Editing an antibody against a Silvimonas cupredoxin domain

The target is a cupredoxin domain-containing protein from Silvimonas: MRKHLLALALASAALTATAWAEEPYEIKIEFKDGKASPTELVVPTGKKIRVVVSNTGSQAVEFESTQLRKEKVLGPGVTSSVILAPLSAGEYTWFDDFHQTTAKGKIIAK

The starting binder is an antibody Fv: VH: QVQLQQPGTDLVKPGASVKLSCKASGYNVLIYAIHWVKQRPGQGLEWIGNILPENGNTNQNEKFKNKATLTVDKSSSTAYMHLSSLTSEDSAVYYCAIGLPRALYWGQGTTLTVSS VL: DIVMTQSQKFMSTSVGDRVSVTCKASQNIDDYLAWYQQKPGQSPKALIYSASSRASGVPDRFTGSGSGTDFTLTISDVQSEDLTEYFCEQSFSPPATFGGGTKLEIK

Here is the predicted structure of the unmutated complex.
Amino acid sequence: MRKHLLALALASAALTATAWAEEPYEIKIEFKDGKASPTELVVPTGKKIRVVVSNTGSQAVEFESTQLRKEKVLGPGVTSSVILAPLSAGEYTWFDDFHQTTAKGKIIAK
Amino acid sequence: QVQLQQPGTDLVKPGASVKLSCKASGYNVLIYAIHWVKQRPGQGLEWIGNILPENGNTNQNEKFKNKATLTVDKSSSTAYMHLSSLTSEDSAVYYCAIGLPRALYWGQGTTLTVSS
Amino acid sequence: DIVMTQSQKFMSTSVGDRVSVTCKASQNIDDYLAWYQQKPGQSPKALIYSASSRASGVPDRFTGSGSGTDFTLTISDVQSEDLTEYFCEQSFSPPATFGGGTKLEIK
Repeated sequence: MRKHLLALALASAALTATAWAEEPYEIKIEFKDGKASPTELVVPTGKKIRVVVSNTGSQAVEFESTQLRKEKVLGPGVTSSVILAPLSAGEYTWFDDFHQTTAKGKIIAK
Repeated sequence: QVQLQQPGTDLVKPGASVKLSCKASGYNVLIYAIHWVKQRPGQGLEWIGNILPENGNTNQNEKFKNKATLTVDKSSSTAYMHLSSLTSEDSAVYYCAIGLPRALYWGQGTTLTVSS
Repeated sequence: DIVMTQSQKFMSTSVGDRVSVTCKASQNIDDYLAWYQQKPGQSPKALIYSASSRASGVPDRFTGSGSGTDFTLTISDVQSEDLTEYFCEQSFSPPATFGGGTKLEIK
């Protein structure tokens, strides 16, 4: 009359594969022609961070953080990402290396 | 372009403290993190931590949190590492380095000898 | 902590040879790998960054390759001044960690 016992075993196998991934906390930074927005981003401590970086301007951009030892070069119109290890509480600076004084900001972990 | 200057040697007694210096020079040096690395003879390199001169923020290896304290004098672009409660295991060459994202660019190192 | 392993502590070679120094990361580090040369009594000198890019002033006989977990420094046409020690470093995740080093010696 009913055939429900076989479906239970297959569902158990599928769930074990997905349980092992932790999703990073995502933030986004837009660079446009020597400007960055937002300039301050708050993230939790203890989680991996995915920093999505976009160049919506006409000039090259280099996202860079010397504290975090991360960089990404972006041509015009390019979007990419940088993965950060879990951060301790504090402030972590970043800048566009081609516009160090105008396109800069910080990530605040707390 | 950025240059790092460290004293060549320091000799101290067990149980004392020492403050090692690293003067950075070059254009826009304050935005570059200064890293400290320990090397004992016949042993590997150990990262101690870094400090950003612009804001004084530090990141440290847990192994060294009770041994080393990192500070900076922003006006002279000089980083300092204070080592406390010295023992013979603290005898090593201590390097400062500019932490570019992809590589370290090293100072000449200070040889610290802890001897009675 | 990410463990960086240089499985050979010593390697014998001759001037004019090609030699490869290996470095293995305990987890994926993308291309955040640097190679340093250290001569006796001197500080480390950067040779390779981003796994495969030569630092300024480094001869083109030094090449880096690999990504993820397995990396190689290859020295073609070994010169006498190359018979020294080489370390890898990961900067992907703090704390930054170094390989134990590989010393190249005359055969």

The site centres on the target's stretch from Glu64 to Glu71, which includes a loop at Thr66, Gln67 and Leu68 followed by strand residues Arg69 and Lys70. Numbering runs sequentially along each chain rather than by an antibody scheme. All structures and binding outcomes here are computed, not measured. Each step is compared with the reference, the best design up to that point.

Would light-chain p.Ser91Gly likely compromise the binder's hold on the target? This CDR-L3 serine rests against target Arg69.

Result: Yes, the predicted hold weakens. Glycine only grazes target Leu68 and Arg69, so removing the side chain probably leaves the arginine less supported.

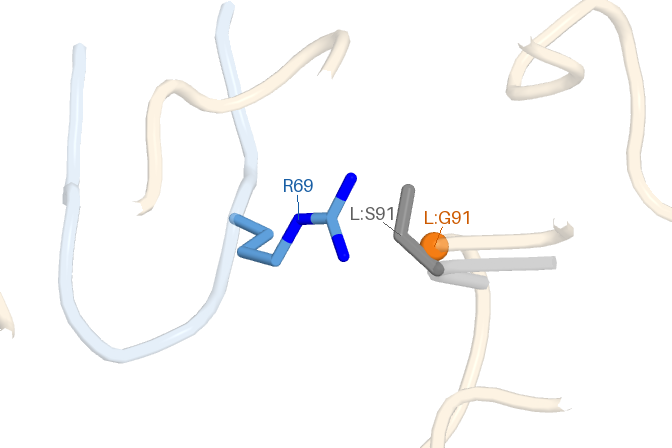
Light-chain p.Ser91Gly beside target Arg69, with the old side chain gray, the new orange and target residues blue. These views use one predicted model apiece and draw its polar contacts as dashes; the text follows the consensus of the predictions, so the two can differ.

Is the binder predicted to bind better with heavy-chain p.Asn28Val, p.Leu52Phe and p.Pro101Ile? Asn28 in CDR-H1 hydrogen-bonds to target Gln100, and Leu52 in CDR-H2 contacts target Gln67 and Thr93. Pro101 in CDR-H3 lies against target Glu64, Arg69, Lys70 and Glu71.

Result: No, predicted binding is far worse, and no reliable pose emerges. Losing the centrally placed proline is a plausible cause, but the edits cannot be separated.

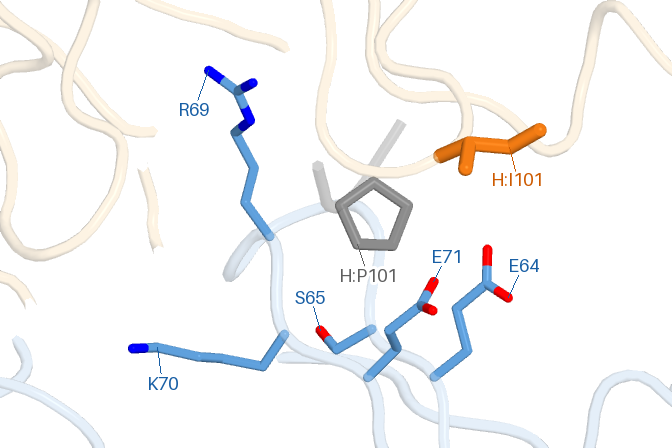
Heavy-chain p.Pro101Ile laid onto the reference pose, with target Glu64, Ser65, Arg69, Lys70 and Glu71.

Does light-chain p.Ala55Tyr make the modelled association less stable? This CDR-L2 alanine has no consistent contact with the target.

Result: Yes, much less stable in the prediction, which leaves the binder's placement uncertain. The contacts offer no explanation.

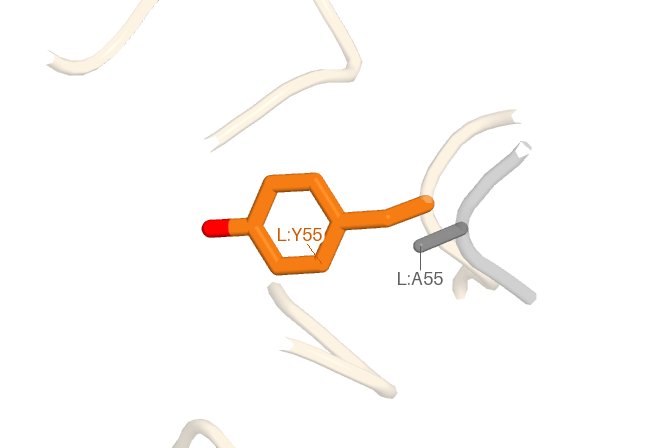
Light-chain p.Ala55Tyr laid onto the reference pose, with no target residue near enough to draw.

Do heavy-chain p.Asn50Lys and p.Ala103Lys impair predicted binding? Asn50 in CDR-H2 brushes target Gln67, and Ala103 in CDR-H3 brushes target Arg69.

Result: Yes, severely, and the model finds no convincing pose. Long, positive side chains may crowd and repel target Arg69, though neither lysine is tested alone.

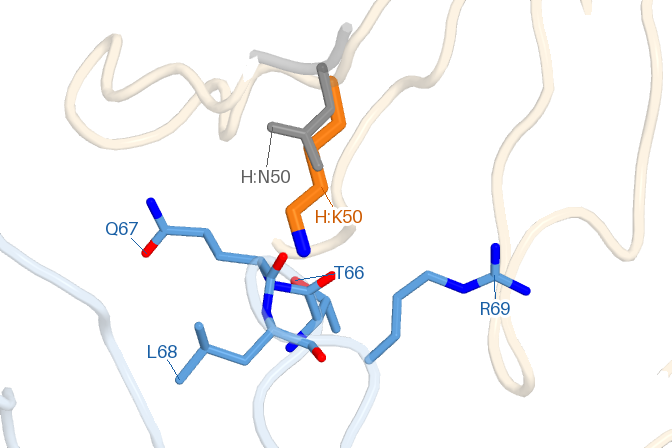
Heavy-chain p.Asn50Lys laid onto the reference pose, with target Thr66, Gln67, Leu68 and Arg69.

Would light-chain p.Ser93Glu likely loosen the hold? This CDR-L3 serine just reaches target Ala85.

Result: Unlikely; the hold is predicted to tighten, and this design becomes the reference. Glutamate packs against target Ala85. Since alanine has no charge to pair with, the longer reach may be what helps.

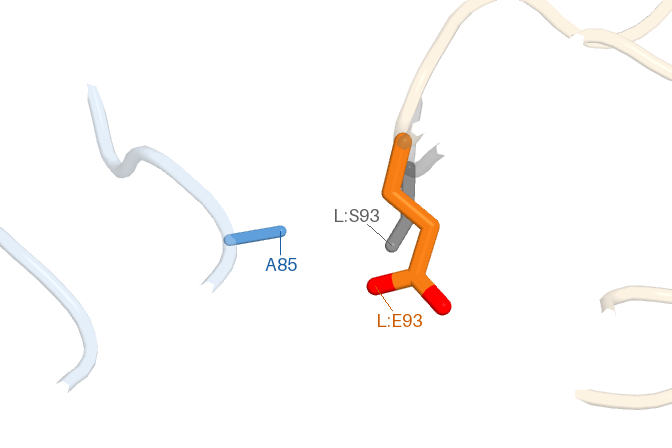
Light-chain p.Ser93Glu beside target Ala85.

Is better binding expected with heavy-chain p.Ala33Pro and p.Ala103Thr plus light-chain p.Pro95Lys? Heavy-chain Ala33 in CDR-H1 packs against target Thr66 and makes a backbone hydrogen bond to it. Heavy-chain Ala103 skims target Arg69, while light-chain Pro95 in CDR-L3 has no regular target contact.

Result: Yes, predicted binding is better, and all three edits enter the reference. Heavy-chain Pro33 gives up the hydrogen bond but packs against target Thr66 and Gln67, and heavy-chain Thr103 gains a backbone hydrogen bond to target Arg69. Light-chain Lys95 stays clear of the target. Heavy-chain Ile31 and Tyr32 lose contacts with target Gln100, and heavy-chain His35 eases off Arg69. The new contacts may outweigh these losses, but no single edit can be credited.

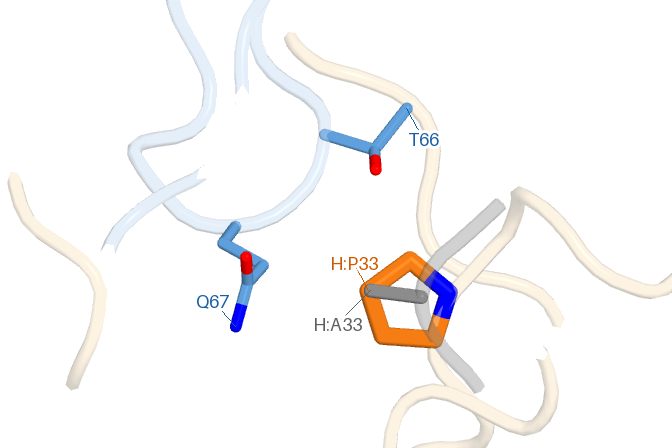
Heavy-chain p.Ala33Pro beside target Thr66 and Gln67.

Do heavy-chain p.Pro33Ala and light-chain p.Leu33Val and p.Ala55Tyr destabilize the modelled association? The proline sits against target Thr66 and Gln67. Neither light-chain Leu33, in CDR-L1, nor Ala55 keeps contact with the target.

Result: Yes, the association is predicted to be less stable. Alanine regains the backbone hydrogen bond to target Thr66 and keeps the packing, while both light-chain replacements remain out of contact. Heavy-chain Ile31 and Leu52 add packing, and heavy-chain Glu54 forms a salt bridge with target Lys104. These gains do not explain the decline; the tyrosine, unfavorable alone earlier, may contribute.

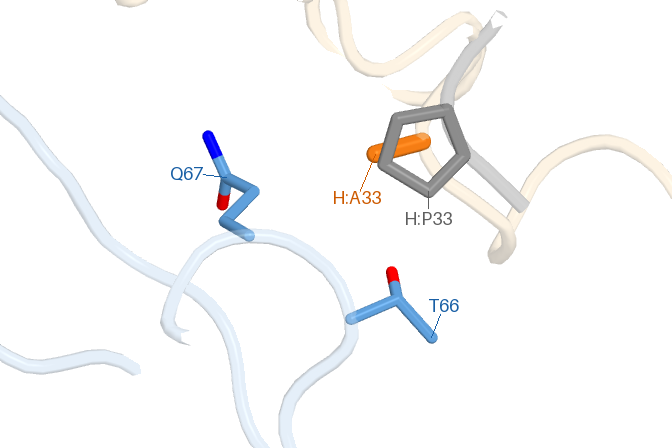
Heavy-chain p.Pro33Ala beside target Thr66 and Gln67.

Do heavy-chain p.Arg102Met and p.Thr103His impair predicted binding? In CDR-H3, Arg102 packs against target Glu71 and forms a salt bridge with it, while Thr103 has its backbone hydrogen bond to target Arg69.

Result: Yes, predicted binding is badly impaired, and the pose moves. Methionine contacts target Glu71 and Val73, with a backbone hydrogen bond to Glu71, but cannot pair charges. Histidine loses touch with the target. Heavy-chain Leu100 and Pro101 release target Arg69, and new contacts elsewhere apparently cannot replace that grip.

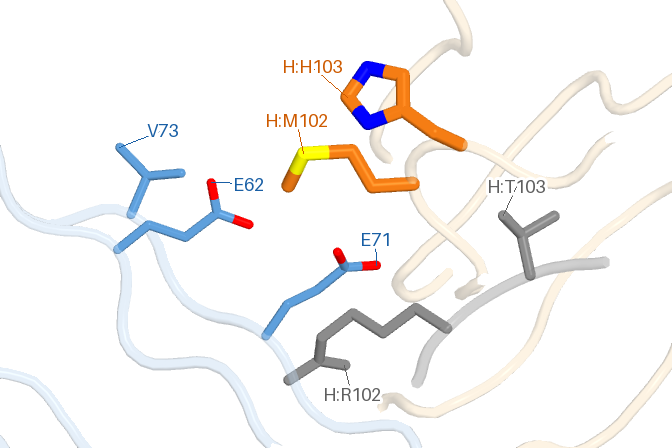
Heavy-chain p.Arg102Met and p.Thr103His with target Glu62, Glu71 and Val73, the old binder laid onto the new pose.

Would heavy-chain p.Asn59Lys and p.Gly99Ser likely compromise the hold? Asn59 in CDR-H2 lightly touches target Gln67 and Tyr92, and Gly99 in CDR-H3 grazes target Thr66.

Result: Yes, the predicted hold is far weaker. Yet lysine hydrogen-bonds to the target's Ala89 backbone and to Tyr92, against which it also packs, and serine hydrogen-bonds to target Arg69. The contacts do not account for the loss. Possibly CDR-H3 needs a backbone shape that glycine adopts more easily.

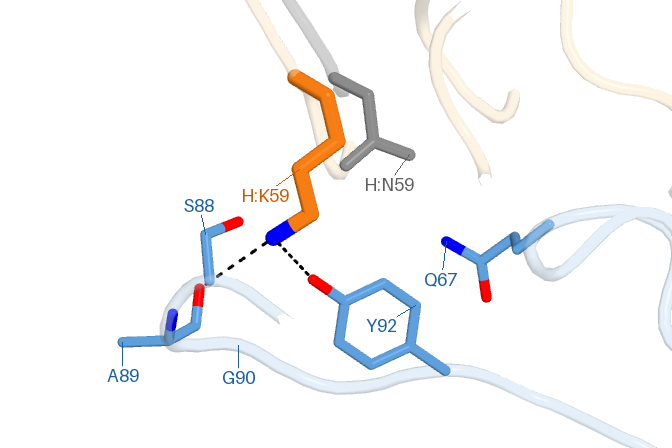
Heavy-chain p.Asn59Lys with target Gln67, Ser88, Ala89, Gly90 and Tyr92.

Is the binder predicted to bind better with heavy-chain p.Arg102Tyr? The arginine lies against target Glu71 and pairs with its charge.

Result: No, predicted binding is worse. Tyrosine keeps the packing but loses the salt bridge. Together with the methionine variant, this suggests that the position benefits from positive charge as well as bulk.

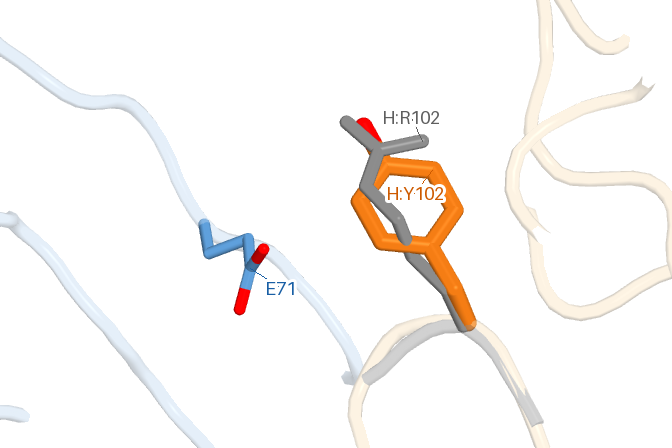
Heavy-chain p.Arg102Tyr beside target Glu71.

Do light-chain p.Glu93Ser and p.Pro94Val make the modelled association less stable? In the current reference, Glu93 only skims target Leu68, Arg69 and Ala85. Its CDR-L3 neighbor Pro94 brushes target Gln67 and Leu68.

Result: No, the association is predicted to become more stable, and both edits are carried forward. The restored serine just reaches target Ala85, while valine packs against target Leu68. A branched hydrophobic side chain suits leucine and may explain the gain, although the edits come as a pair.

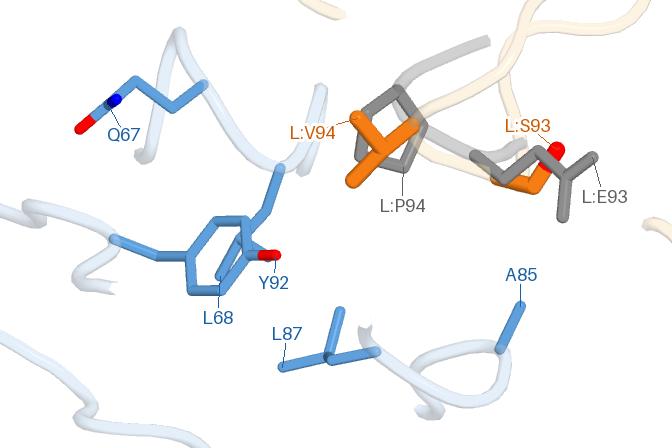
Light-chain p.Pro94Val and p.Glu93Ser with target Gln67, Leu68, Ala85, Leu87 and Tyr92.

Does light-chain p.Ser91Arg impair predicted binding? The serine still sits against target Arg69.

Result: Yes, drastically, with no dependable pose. A large, positive side chain probably crowds and repels the target's arginine.

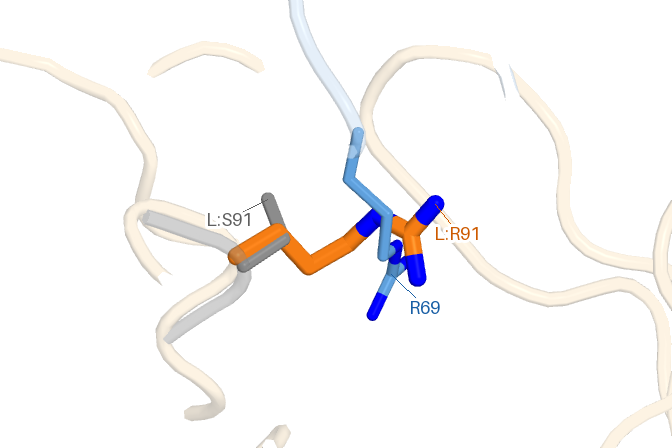
Light-chain p.Ser91Arg laid onto the reference pose beside target Arg69.

Would heavy-chain p.Ile31Phe, p.His35Ser and p.Pro101Tyr likely weaken the hold? In CDR-H1, Ile31 makes a backbone hydrogen bond to target Thr66, and His35 grazes target Arg69. Pro101 nestles against target Glu64, Arg69, Lys70 and Glu71.

Result: Yes, the predicted hold is much weaker. Phenylalanine keeps the backbone bond, but serine and tyrosine make no lasting target contact. Heavy-chain Asn57 gains a hydrogen bond to the target's Glu91 backbone, while those from heavy-chain Leu100 to target Arg69 and light-chain Tyr32 to target Glu71 disappear. Tyrosine may be too large for the proline's place, though it is not tested alone.

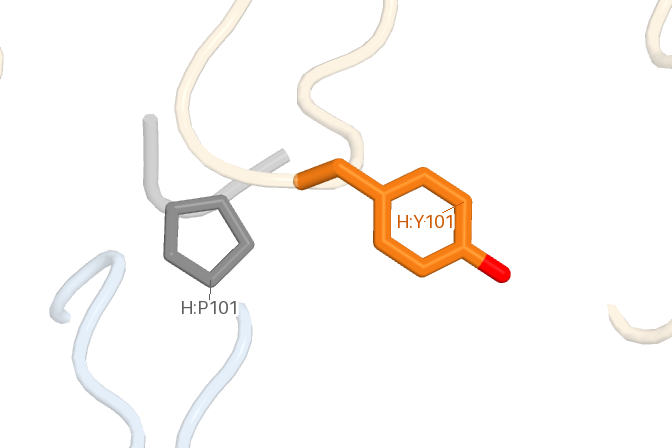
Heavy-chain p.Pro101Tyr, the old binder laid onto the new pose, with no target residue near enough to draw.

Is better binding expected with light-chain p.Phe92Ala and p.Ala96Gly? In CDR-L3, Phe92 covers target Ile83 and Ala85 and makes a backbone hydrogen bond to target Lys70. Ala96 marginally touches target Arg69.

Result: No, predicted binding is far worse. The new alanine keeps the hydrogen bond but loses the packing, and glycine has no stable contact. Uncovering the hydrophobic patch is a likely cost, and glycine may also loosen the loop.

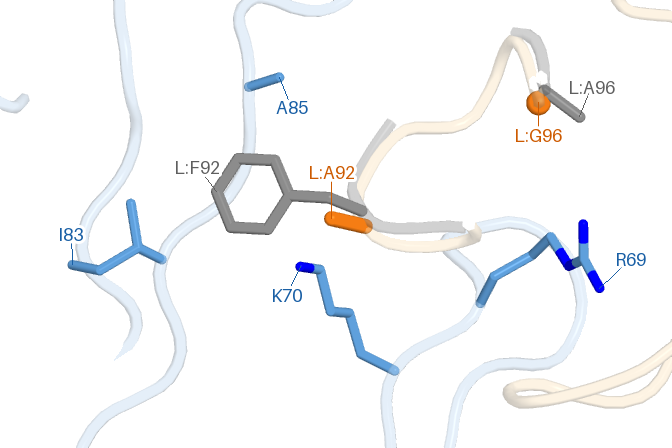
Light-chain p.Phe92Ala and p.Ala96Gly with target Arg69, Lys70, Ile83 and Ala85.

Do heavy-chain p.Pro33Leu and light-chain p.Phe92Trp and p.Ser93Leu destabilize the modelled association? The proline contacts target Thr66 and Gln67, the phenylalanine engages target Lys70, Ile83 and Ala85, and the serine brushes Ala85.

Result: Yes, predicted stability falls sharply. Heavy-chain Leu33 keeps the proline's contacts, and light-chain Leu93 only skims the target. Tryptophan retains the backbone bond but packs against target Lys70 instead of Ile83 and Ala85. The larger ring may not fit that patch, though the other edits could share responsibility.

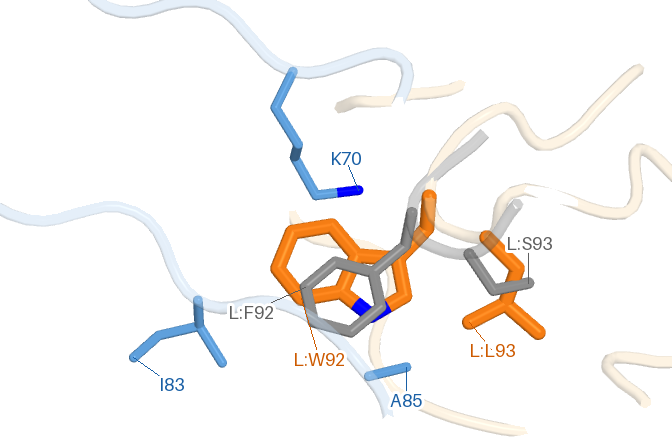
Light-chain p.Phe92Trp and p.Ser93Leu with target Lys70, Ile83 and Ala85.

Does heavy-chain p.Asn57Leu impair predicted binding? This CDR-H2 asparagine makes glancing contact with target Gln67 and Glu91.

Result: No, predicted binding is about the same, and the reference is unchanged. Leucine packs against target Glu91, but a hydrophobic contact with a charged residue at the rim probably adds little.

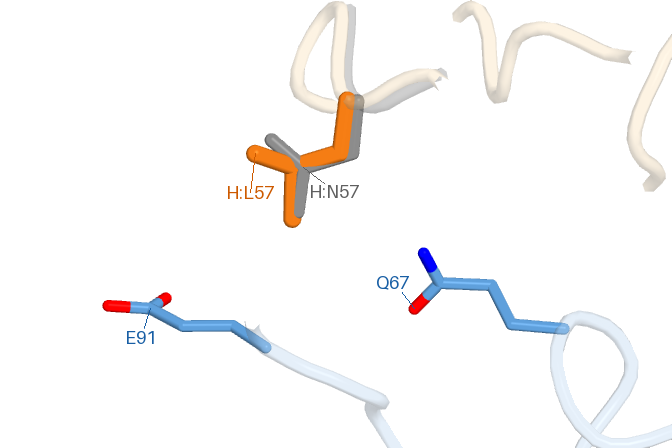
Heavy-chain p.Asn57Leu with target Gln67 and Glu91.

Would heavy-chain p.Asn28Leu and light-chain p.Ser91Asp likely compromise the hold? The asparagine now only grazes target Gln100, and the serine rests against target Arg69.

Result: Yes, the predicted hold is greatly weakened. Leucine loses contact, and aspartate packs against target Arg69 without forming a salt bridge. Heavy-chain Leu100 loses its bond to Arg69, and heavy-chain Pro101 comes off target Glu64 and Arg69. Light-chain Glu89 already pairs with this arginine, so another acid may upset the arrangement, although the leucine's part is unknown.

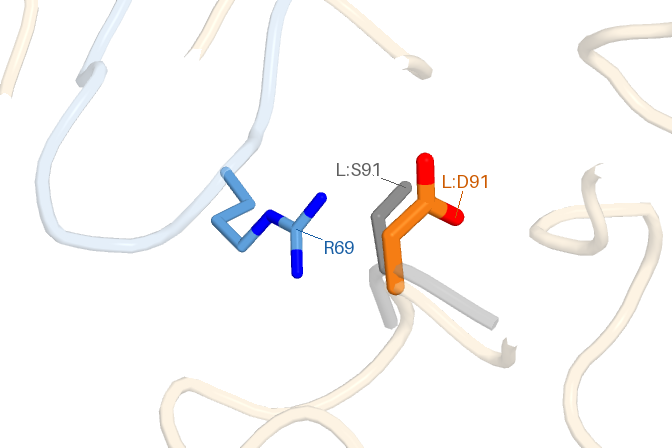
Light-chain p.Ser91Asp beside target Arg69.

Is the binder predicted to bind better with heavy-chain p.Pro33Val and light-chain p.Phe92Leu and p.Ser93Thr? The proline lies against target Thr66 and Gln67. The phenylalanine bonds to target Lys70 and covers Ile83 and Ala85, which the serine also brushes.

Result: No, predicted binding is worse. Valine keeps the packing and adds a backbone hydrogen bond to target Thr66, while threonine makes only faint contact. Leucine keeps the Lys70 bond but leaves the hydrophobic patch. Contacts return at target Gln100 and Thr93, while some at Glu71 are lost. The missing phenylalanine ring is again a plausible, unisolated cause.

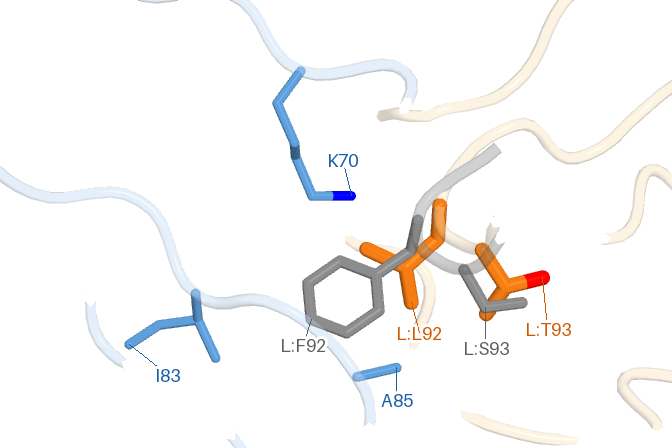
Light-chain p.Phe92Leu and p.Ser93Thr with target Lys70, Ile83 and Ala85.

The best design overall carries heavy-chain p.Ala33Pro and p.Ala103Thr with light-chain p.Pro94Val and p.Pro95Lys. It is predicted to bind far better than the start, and its interface is modelled with confidence.

Its sequence is: VH: QVQLQQPGTDLVKPGASVKLSCKASGYNVLIYPIHWVKQRPGQGLEWIGNILPENGNTNQNEKFKNKATLTVDKSSSTAYMHLSSLTSEDSAVYYCAIGLPRTLYWGQGTTLTVSS VL: DIVMTQSQKFMSTSVGDRVSVTCKASQNIDDYLAWYQQKPGQSPKALIYSASSRASGVPDRFTGSGSGTDFTLTISDVQSEDLTEYFCEQSFSVKATFGGGTKLEIK

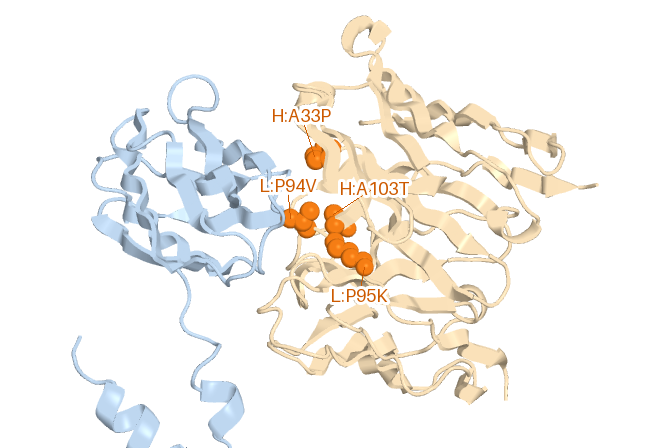
The final complex, with the target pale blue, the binder pale orange and side chains that differ from the start as orange spheres.

What does this target want from a binder? The predictions favor enclosing target Arg69 with a salt bridge from light-chain Glu89, backbone hydrogen bonds from heavy-chain Leu100 and Thr103, and packing from compact heavy-chain Pro101, heavy-chain Leu104 and small, neutral light-chain Ser91. Target Glu71 favors a positive partner, heavy-chain Arg102, with light-chain Tyr32 bonding to its backbone and resting against target Lys70.

Around that core, the favored designs use fitted nonpolar side chains: light-chain Phe92 on target Ile83 and Ala85, light-chain Val94 on target Leu68, and heavy-chain Pro33 on target Thr66 and Gln67. These preferences rest on combined edits and are less certain.

The predictions argue against new charge or bulk close to target Arg69, glycine at light-chain position 91, replacing heavy-chain Pro101 or light-chain Phe92, and tyrosine at light-chain position 55. Extra contacts at the rim, with target Glu91, Tyr92 or Gln100, bring no evident predicted benefit, so keeping the core intact comes first.